The target is RNA polymerase subunit sigma-70 from Janibacter, possibly a single domain of it.

Target sequence: MGQVKALRRSPSIGGVPIDEVFDRHHADVYRYLARRVPADVAEDLASETFVQAVTRGHTFDPERGALRGWIFGIASNLLSRHHREEVRAYRAWARTGVDPLVTAGDETDRAIDRVDSQSRGPALVTALADLSDGDRDVLLLVAHAGLTYAEVAQALDLPVGTVRSRLNRARRIVRAALDDTKGTHDDH

Starting minibinder sequence: PSLPEIVLKLILKFMKLIEDDGDPKLRDNYEKLKKYKKELAAGGDPEKILKEVFKALRNIMSIIAAQ

Modelled complex:
């Protein structure tokens, strides 16, 4: 009776008020998306992620996984429908040398990161664009969205062992691509 | 609760957040929320309205963080 009405303080997902869900996760979701699509598309997809979180919130089961992994699952699904925009963004960024994280507008300690990213930007972006979709998903969710392996497994509906193996492979491919661009690039 | 009811509650909560904060930089967001509330009452699509509400909230939080 009164306690059901107390839930009217704020609509909730898994007992967490919606505004709190947004406050906790929006920046990370936006940053992940902005790494993969142009900023205006990333803002639109981030907002749509939370629309879908609200509309599907009754399907979230906290005993099956963390809310964070579930939200990033929604974001990743939406992103998969924007493959053409993702490919186009990577090609533009590789051509210009602009690191997508720098263009996403975060104000973290970016002076050092910006210098390092700009000197390696085209090679990193090209390496990311050349990864398989699955390897890129895992790499970016771990490295830039900060998800645990279990959260990534939940988001992508994969066994944790697959997450680990894809991450290891993605890192190896990217490292190899960056090492090639560090040298003189003379192919003998 | 229905999706229009959820959206209305979120709009009202965010309007109150702005009222409690008092920063004049939030006035444009407040007016947007008032507009969305009116559109919802007129039978506007609650999913489209909710999407705009979340875009406004991001702006609101950005302004508050800069205080």
């Amino acid at each position: 009776m009164g306690q059901v009405k107390a839930l009217r303080r704020s609509p909730s997902i898994g007992g967490v008020p919606i505004d709190e869900v947004f406050d906790r996760h929006h920046a990370d979701v936006y940053r992940y998306l902005a790494r993969r699509v142009p900023a205006d598309v990333a803002e639109d997809l981030a907002s749509e992620t939370f629309v879908q979180a609200v509309t599907r919130g009754h399907t979230f089961d906290p005993e099956r996984g963390a809310l964070r992994g579930w939200i990033f699952g929604i974001a990743s699904n939406l992103l998969s429908r924007h493959h053409r925009e993702e490919v186009r963004a990577y090609r533009a960024w590789a051509r210009t040398g602009v690191d997508p994280l720098v263009t996403a507008g975060d104000e973290t300690d970016r002076a050092i990161d910006r210098v390092d990213s700009q000197s390696r930007g085209p090679a990193l972006v090209t390496a990311l664009a050349d990864l398989s979709d699955g390897d890129r998903d895992v790499l970016l969710l771990v490295a830039h969205a900060g998800l645990t392996y279990a959260e990534v497994a939940q988001a992508l509906d994969l066994p944790v062992g697959t997450v680990r193996s894809r991450l290891n492979r993605a890192r190896r491919i990217v490292r190899a691509a960056l090492d090639d661009t560090k040298g003189t690039h003379d192919d003998h | 609760p229905s999706l229009p009811e959820i959206v209305l509650k979120l709009i009202l909560k965010f309007m109150k957040l702005i009222e409690d904060d008092g920063d004049p930089k939030l006035r444009d967001n407040y007016e947007k929320l008032k507009k969305y509330k009116k559109e919802l009452a007129a039978g506007g699509d609650p999913e489209k309205i909710l999407k705009e509400v979340f875009k406004a909230l991001r702006n609101i939080m950005s302004i508050i963080a800069a205080q």

All structures and outcomes here come from computation, and none has been measured experimentally.

## Trial 1: L10→F/E47→V

The binder bearing L10→F/E47→V is predicted to perform like the running best, here the starting design. On binder helix 1, F10 keeps the leucine's contact with target I18 and also reaches target D19. On helix 3, E47 rests against target T55, whereas V47 only grazes target V51 and T55. A small gain may offset a small loss, or neither may matter. Neither mutation is kept.

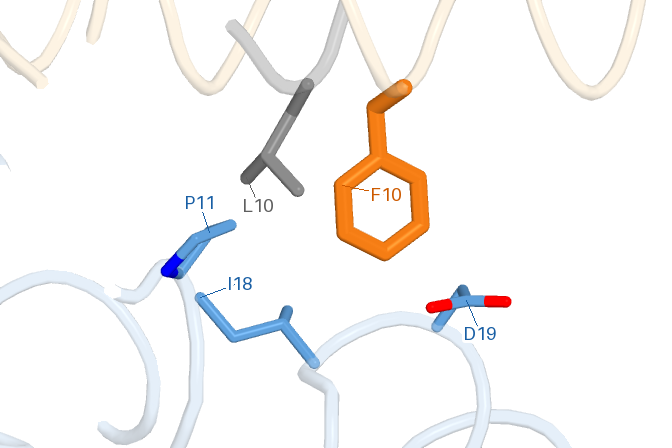
L10→F near target P11, I18 and D19, with the old side chain gray, the new one orange and target residues blue. Only one of the repeated predictions is pictured each time, with dashes for its possible hydrogen bonds; the text goes by what most predictions agree on, which may be fewer bonds.

## Trial 2: K13→H/K51→R

The K13→H/K51→R variant, set against the running best, is modelled as an equivalent binder. On helix 1, H13 hydrogen-bonds to target D19, replacing the lysine's salt bridge there and its hydrogen bond to target S10. On helix 3, R51 keeps the bridge to target E48 but loses the one to D44. These polar contacts seem to tolerate some rearrangement. Both lysines stay.

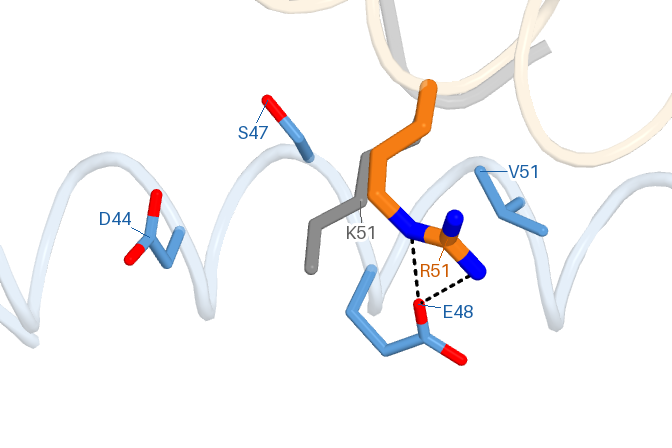
K51→R beside target D44, S47, E48 and V51.

## Trial 3: L10→A

Given L10→A, predicted binding to the target drops. Binder L10 lies against target I18, and the alanine variant cannot be placed reliably on the target. Since phenylalanine is tolerated in trial 1, the position probably needs a hydrophobic side chain long enough to reach that isoleucine. L10 stays.

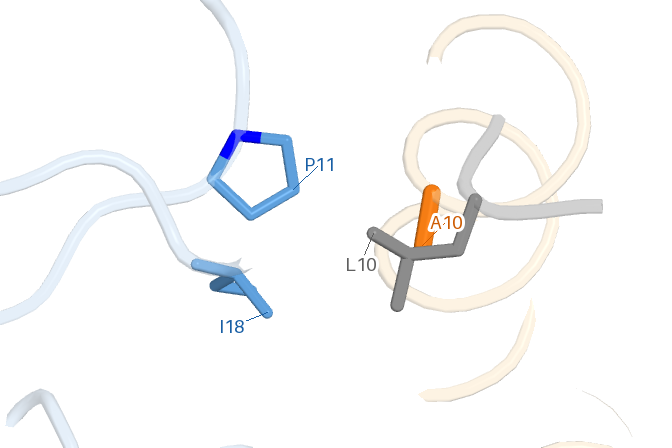
L10→A with target P11 and I18.

## Trial 4: E47→K/K55→I

Computed binding with E47→K/K55→I worsens. In the running best, binder E47 touches target T55, while K55 bridges to target D44 and leans on S47. The variant's contacts are uncertain. Isoleucine cannot form that salt bridge, a plausible cost, but the charge reversal at binder position 47 could also contribute. The pair is discarded.

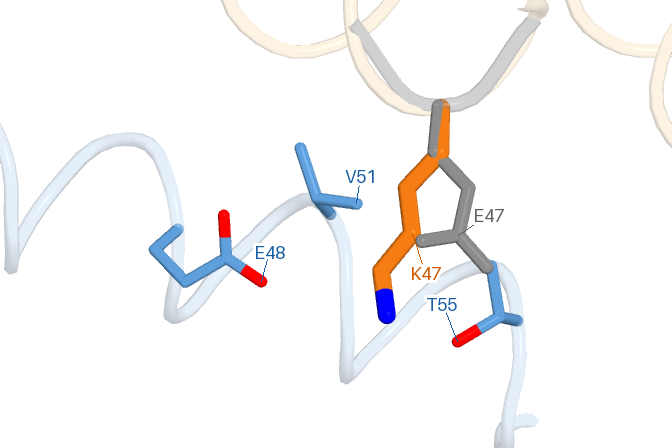
E47→K laid onto the earlier design's pose, near target E48, V51 and T55.

## Trial 5: L50→W

The predicted effect of L50→W is to weaken binding greatly. Binder L50, on helix 3, sits against target V51 and V54. No dependable bound structure emerges with tryptophan, whose large ring may not fit where the two helices meet. L50 is retained.

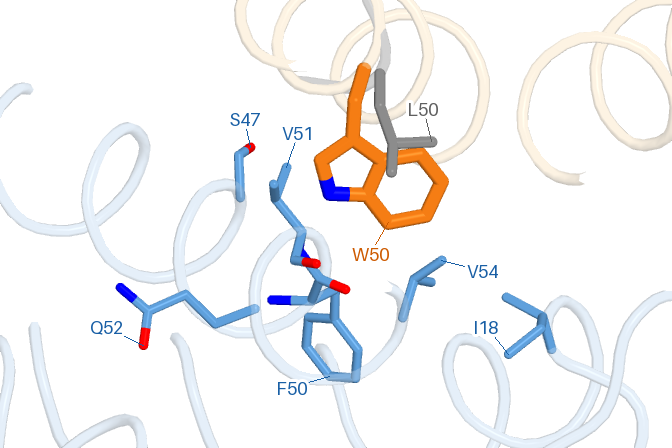
L50→W overlaid on the earlier design's pose, among target I18, S47, F50, V51, Q52 and V54.

## Trial 6: L50→G/K51→E

The binder bearing L50→G/K51→E is predicted to underperform the running best by a wide margin, and its placement is unresolved. Glycine removes the side chain covering target V51 and V54 and may loosen the helix. Glutamate puts a negative charge where binder K51 pairs with target D44 and E48, likely turning attraction into repulsion. Either could explain the loss, and neither is kept.

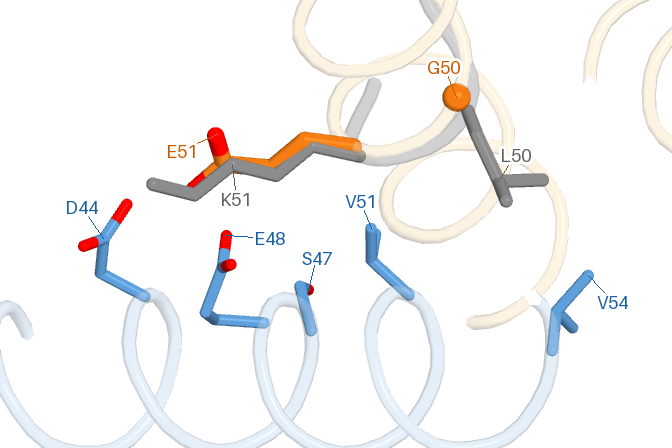
L50→G/K51→E laid onto the earlier design's pose, with target D44, S47, E48, V51 and V54.

## Trial 7: F54→L

Set against the running best, the F54→L variant is expected to be a weaker binder. Binder F54 reaches from helix 3 into a largely hydrophobic patch formed by target I18, F22, S47, F50, V51 and V54. The variant gives no trustworthy contacts, but the smaller leucine probably fills this space less completely. F54 stays.

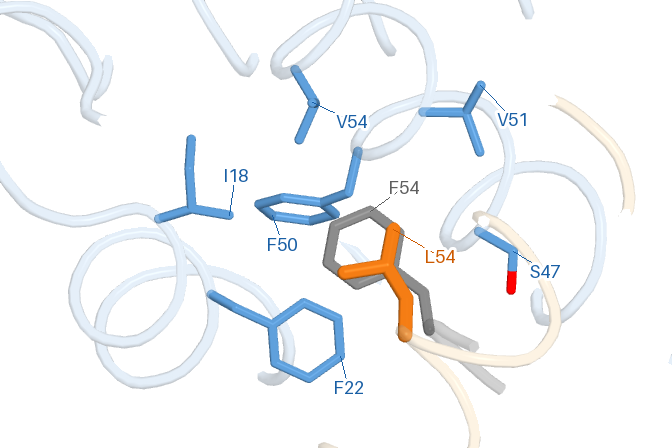
F54→L among target I18, F22, S47, F50, V51 and V54.

## Trial 8: K13→H/L57→V

Given K13→H/L57→V, modelled binding drops. Binder K13 engages target S10 and D19, and L57, on helix 3, rests on target F22; how their replacements sit is unclear. Histidine is tolerated in trial 2, so suspicion falls on valine, which is shorter than leucine and less suited to helices, though it is not tested alone. The running best is unchanged.

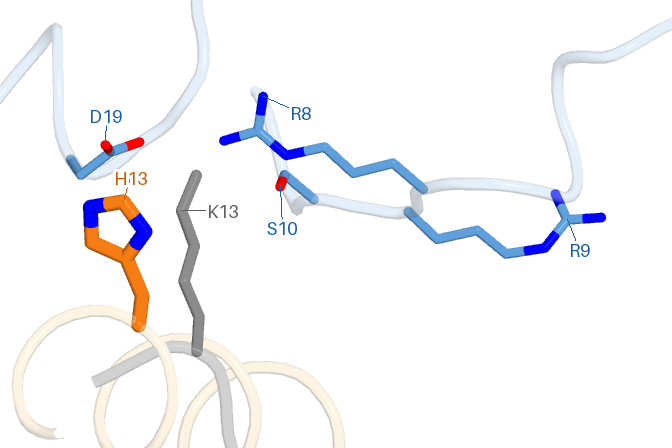
K13→H near target R8, R9, S10 and D19.

## Trial 9: K55→R/M61→H

Predicted binding with K55→R/M61→H improves greatly. Binder R55 keeps the salt bridge to target D44 and now packs against that residue instead of S47. Near the end of helix 3, H61 preserves the methionine's contacts with target F22 and D23, adds a hydrogen bond to D23 and reaches target H26. Both new side chains can donate hydrogen bonds, which plausibly suits these acidic sites, but their contributions cannot be separated. Both are carried forward in the new running best.

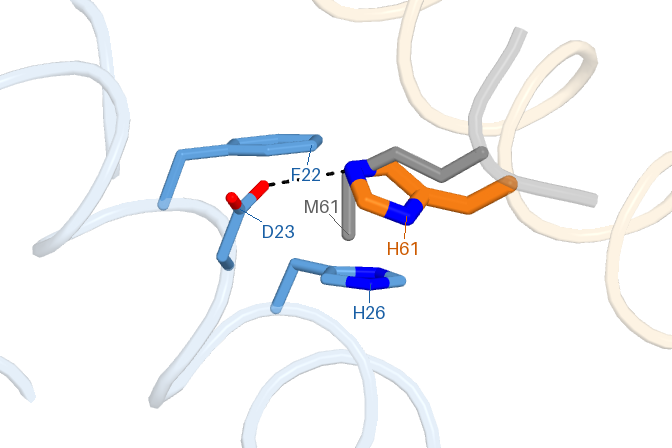
M61→H beside target F22, D23 and H26.

## Trial 10: L57→K

What L57→K does to computed binding is strengthen it. Binder K57 lies against target F22, as the leucine does, and adds a salt bridge to target D23. Lysine likely suits this boundary because its hydrocarbon stem covers the ring while its charged tip meets the acid. Among other shifts, binder H61 loses contact with target F22, and binder E47 picks up target V51. This variant becomes the running best.

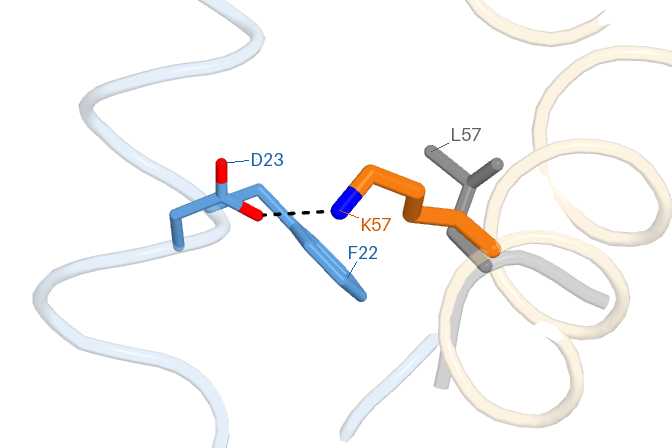
L57→K with target F22 and D23.

## Trial 11: L50→F/K57→N

The binder bearing L50→F/K57→N falls far short of the running best in predicted binding, with no well-defined bound arrangement. Phenylalanine may crowd target V51 and V54 where leucine fits, and the short, neutral asparagine cannot reproduce the lysine's salt bridge to target D23. The share owed to each is unknown, and both are dropped.

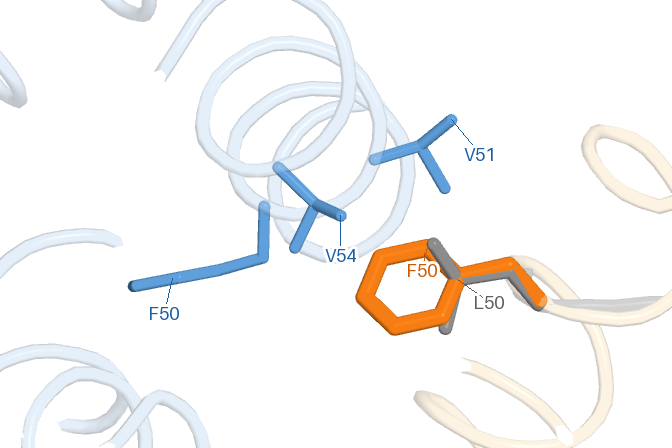
L50→F overlaid on the earlier design's pose, near target F50, V51 and V54.

## Trial 12: R58→A

The R58→A variant, set against the running best, is predicted to be an equivalent binder. Binder R58, on helix 3, contacts target H26 and bridges to E43, whereas A58 merely brushes target F22 and H26. That salt bridge apparently adds little, perhaps because water competes for both charges. R58 stays.

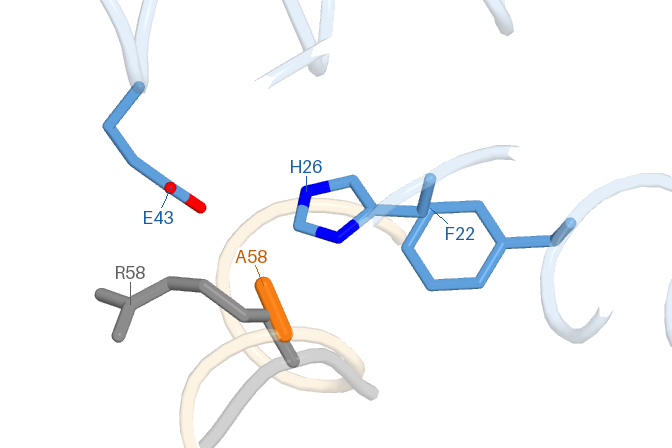
R58→A near target F22, H26 and E43.

## Trial 13: R58→A/H61→M

Given R58→A/H61→M, modelled binding stays level. Binder A58 again gives up the bridge to target E43. Binder H61 has no persistent target contact in the running best, while M61 touches target F22 and D23. Compared with trial 12, restoring methionine changes little, so histidine seems dispensable with K57 and A58 present, although its role in trial 9 remains open. Neither mutation is kept.

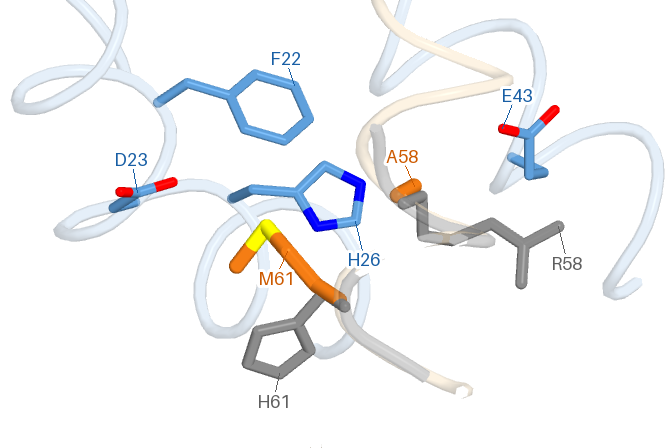
R58→A/H61→M with target F22, D23, H26 and E43.

## Trial 14: L50→I

Predicted binding with L50→I worsens sharply. Binder I50 touches target V51 and V54 just as leucine does, so the contacts do not explain the result. Isoleucine branches closer to the backbone, and exact shape may matter here. L50 is retained.

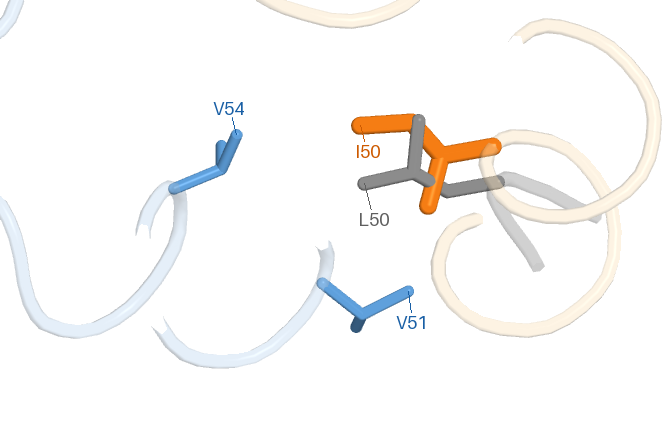
L50→I against target V51 and V54.

## Trial 15: F54→V

The computed effect of F54→V is to weaken binding greatly. Binder V54 still touches target F22 and F50 and gains S47, but loses the ring's contacts with target I18, V51 and V54. As with leucine in trial 7, a smaller side chain appears unable to span the patch. F54 stays.

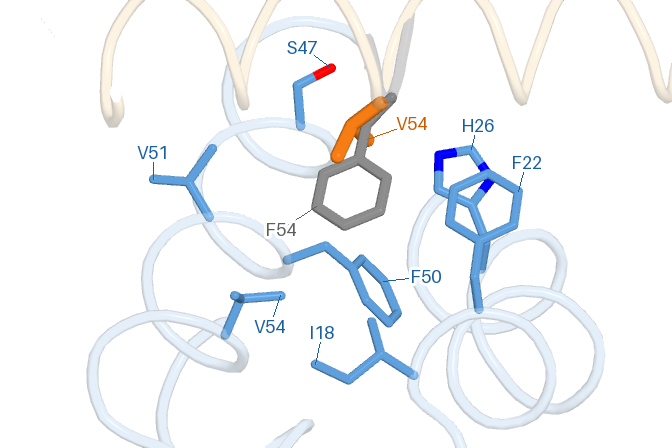
F54→V among target I18, F22, H26, S47, F50, V51 and V54.

## Design and interface

The overall best is the trial 10 design, bearing K55→R/L57→K/M61→H. It is predicted to bind far better than the start, and its interface is modelled with confidence.

Final sequence: PSLPEIVLKLILKFMKLIEDDGDPKLRDNYEKLKKYKKELAAGGDPEKILKEVFRAKRNIHSIIAAQ

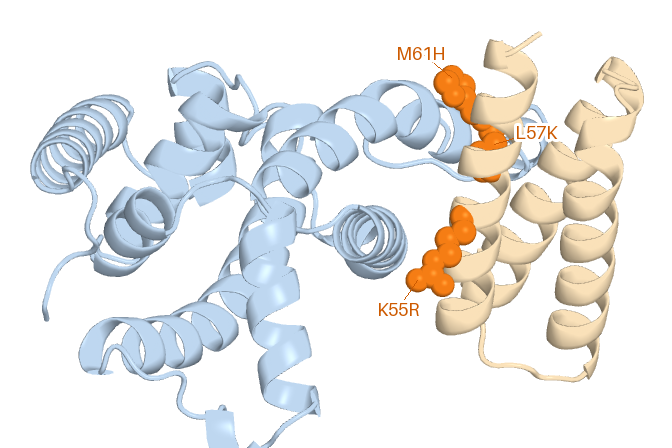
The whole final complex, with the target pale blue, the binder pale orange and side chains that differ from the start as orange spheres.

The predictions favor a closely fitted hydrophobic center. On the binder, that means phenylalanine at 54 to span the patch around target F22 and F50, leucine at 50 against target V51 and V54, and a sizeable hydrophobic side chain at 10 against target I18.

Around this center, they favor positive charges or hydrogen-bond donors facing the target's acids: binder K13 at target D19, binder K51 at target D44 and E48, binder R55 at target D44, and binder K57 at target D23. Only the benefit of K57 is isolated; R55 helps as a pair with H61, if it contributes at all. Binder positions 58 and 61 look more forgiving once R55 and K57 are present.

The predictions argue against shrinking binder positions 10 or 54 and against replacing L50, even with isoleucine. Removing the positive charge at binder positions 51, 55 or 57 also looks unfavorable, though that evidence comes mostly from paired mutations.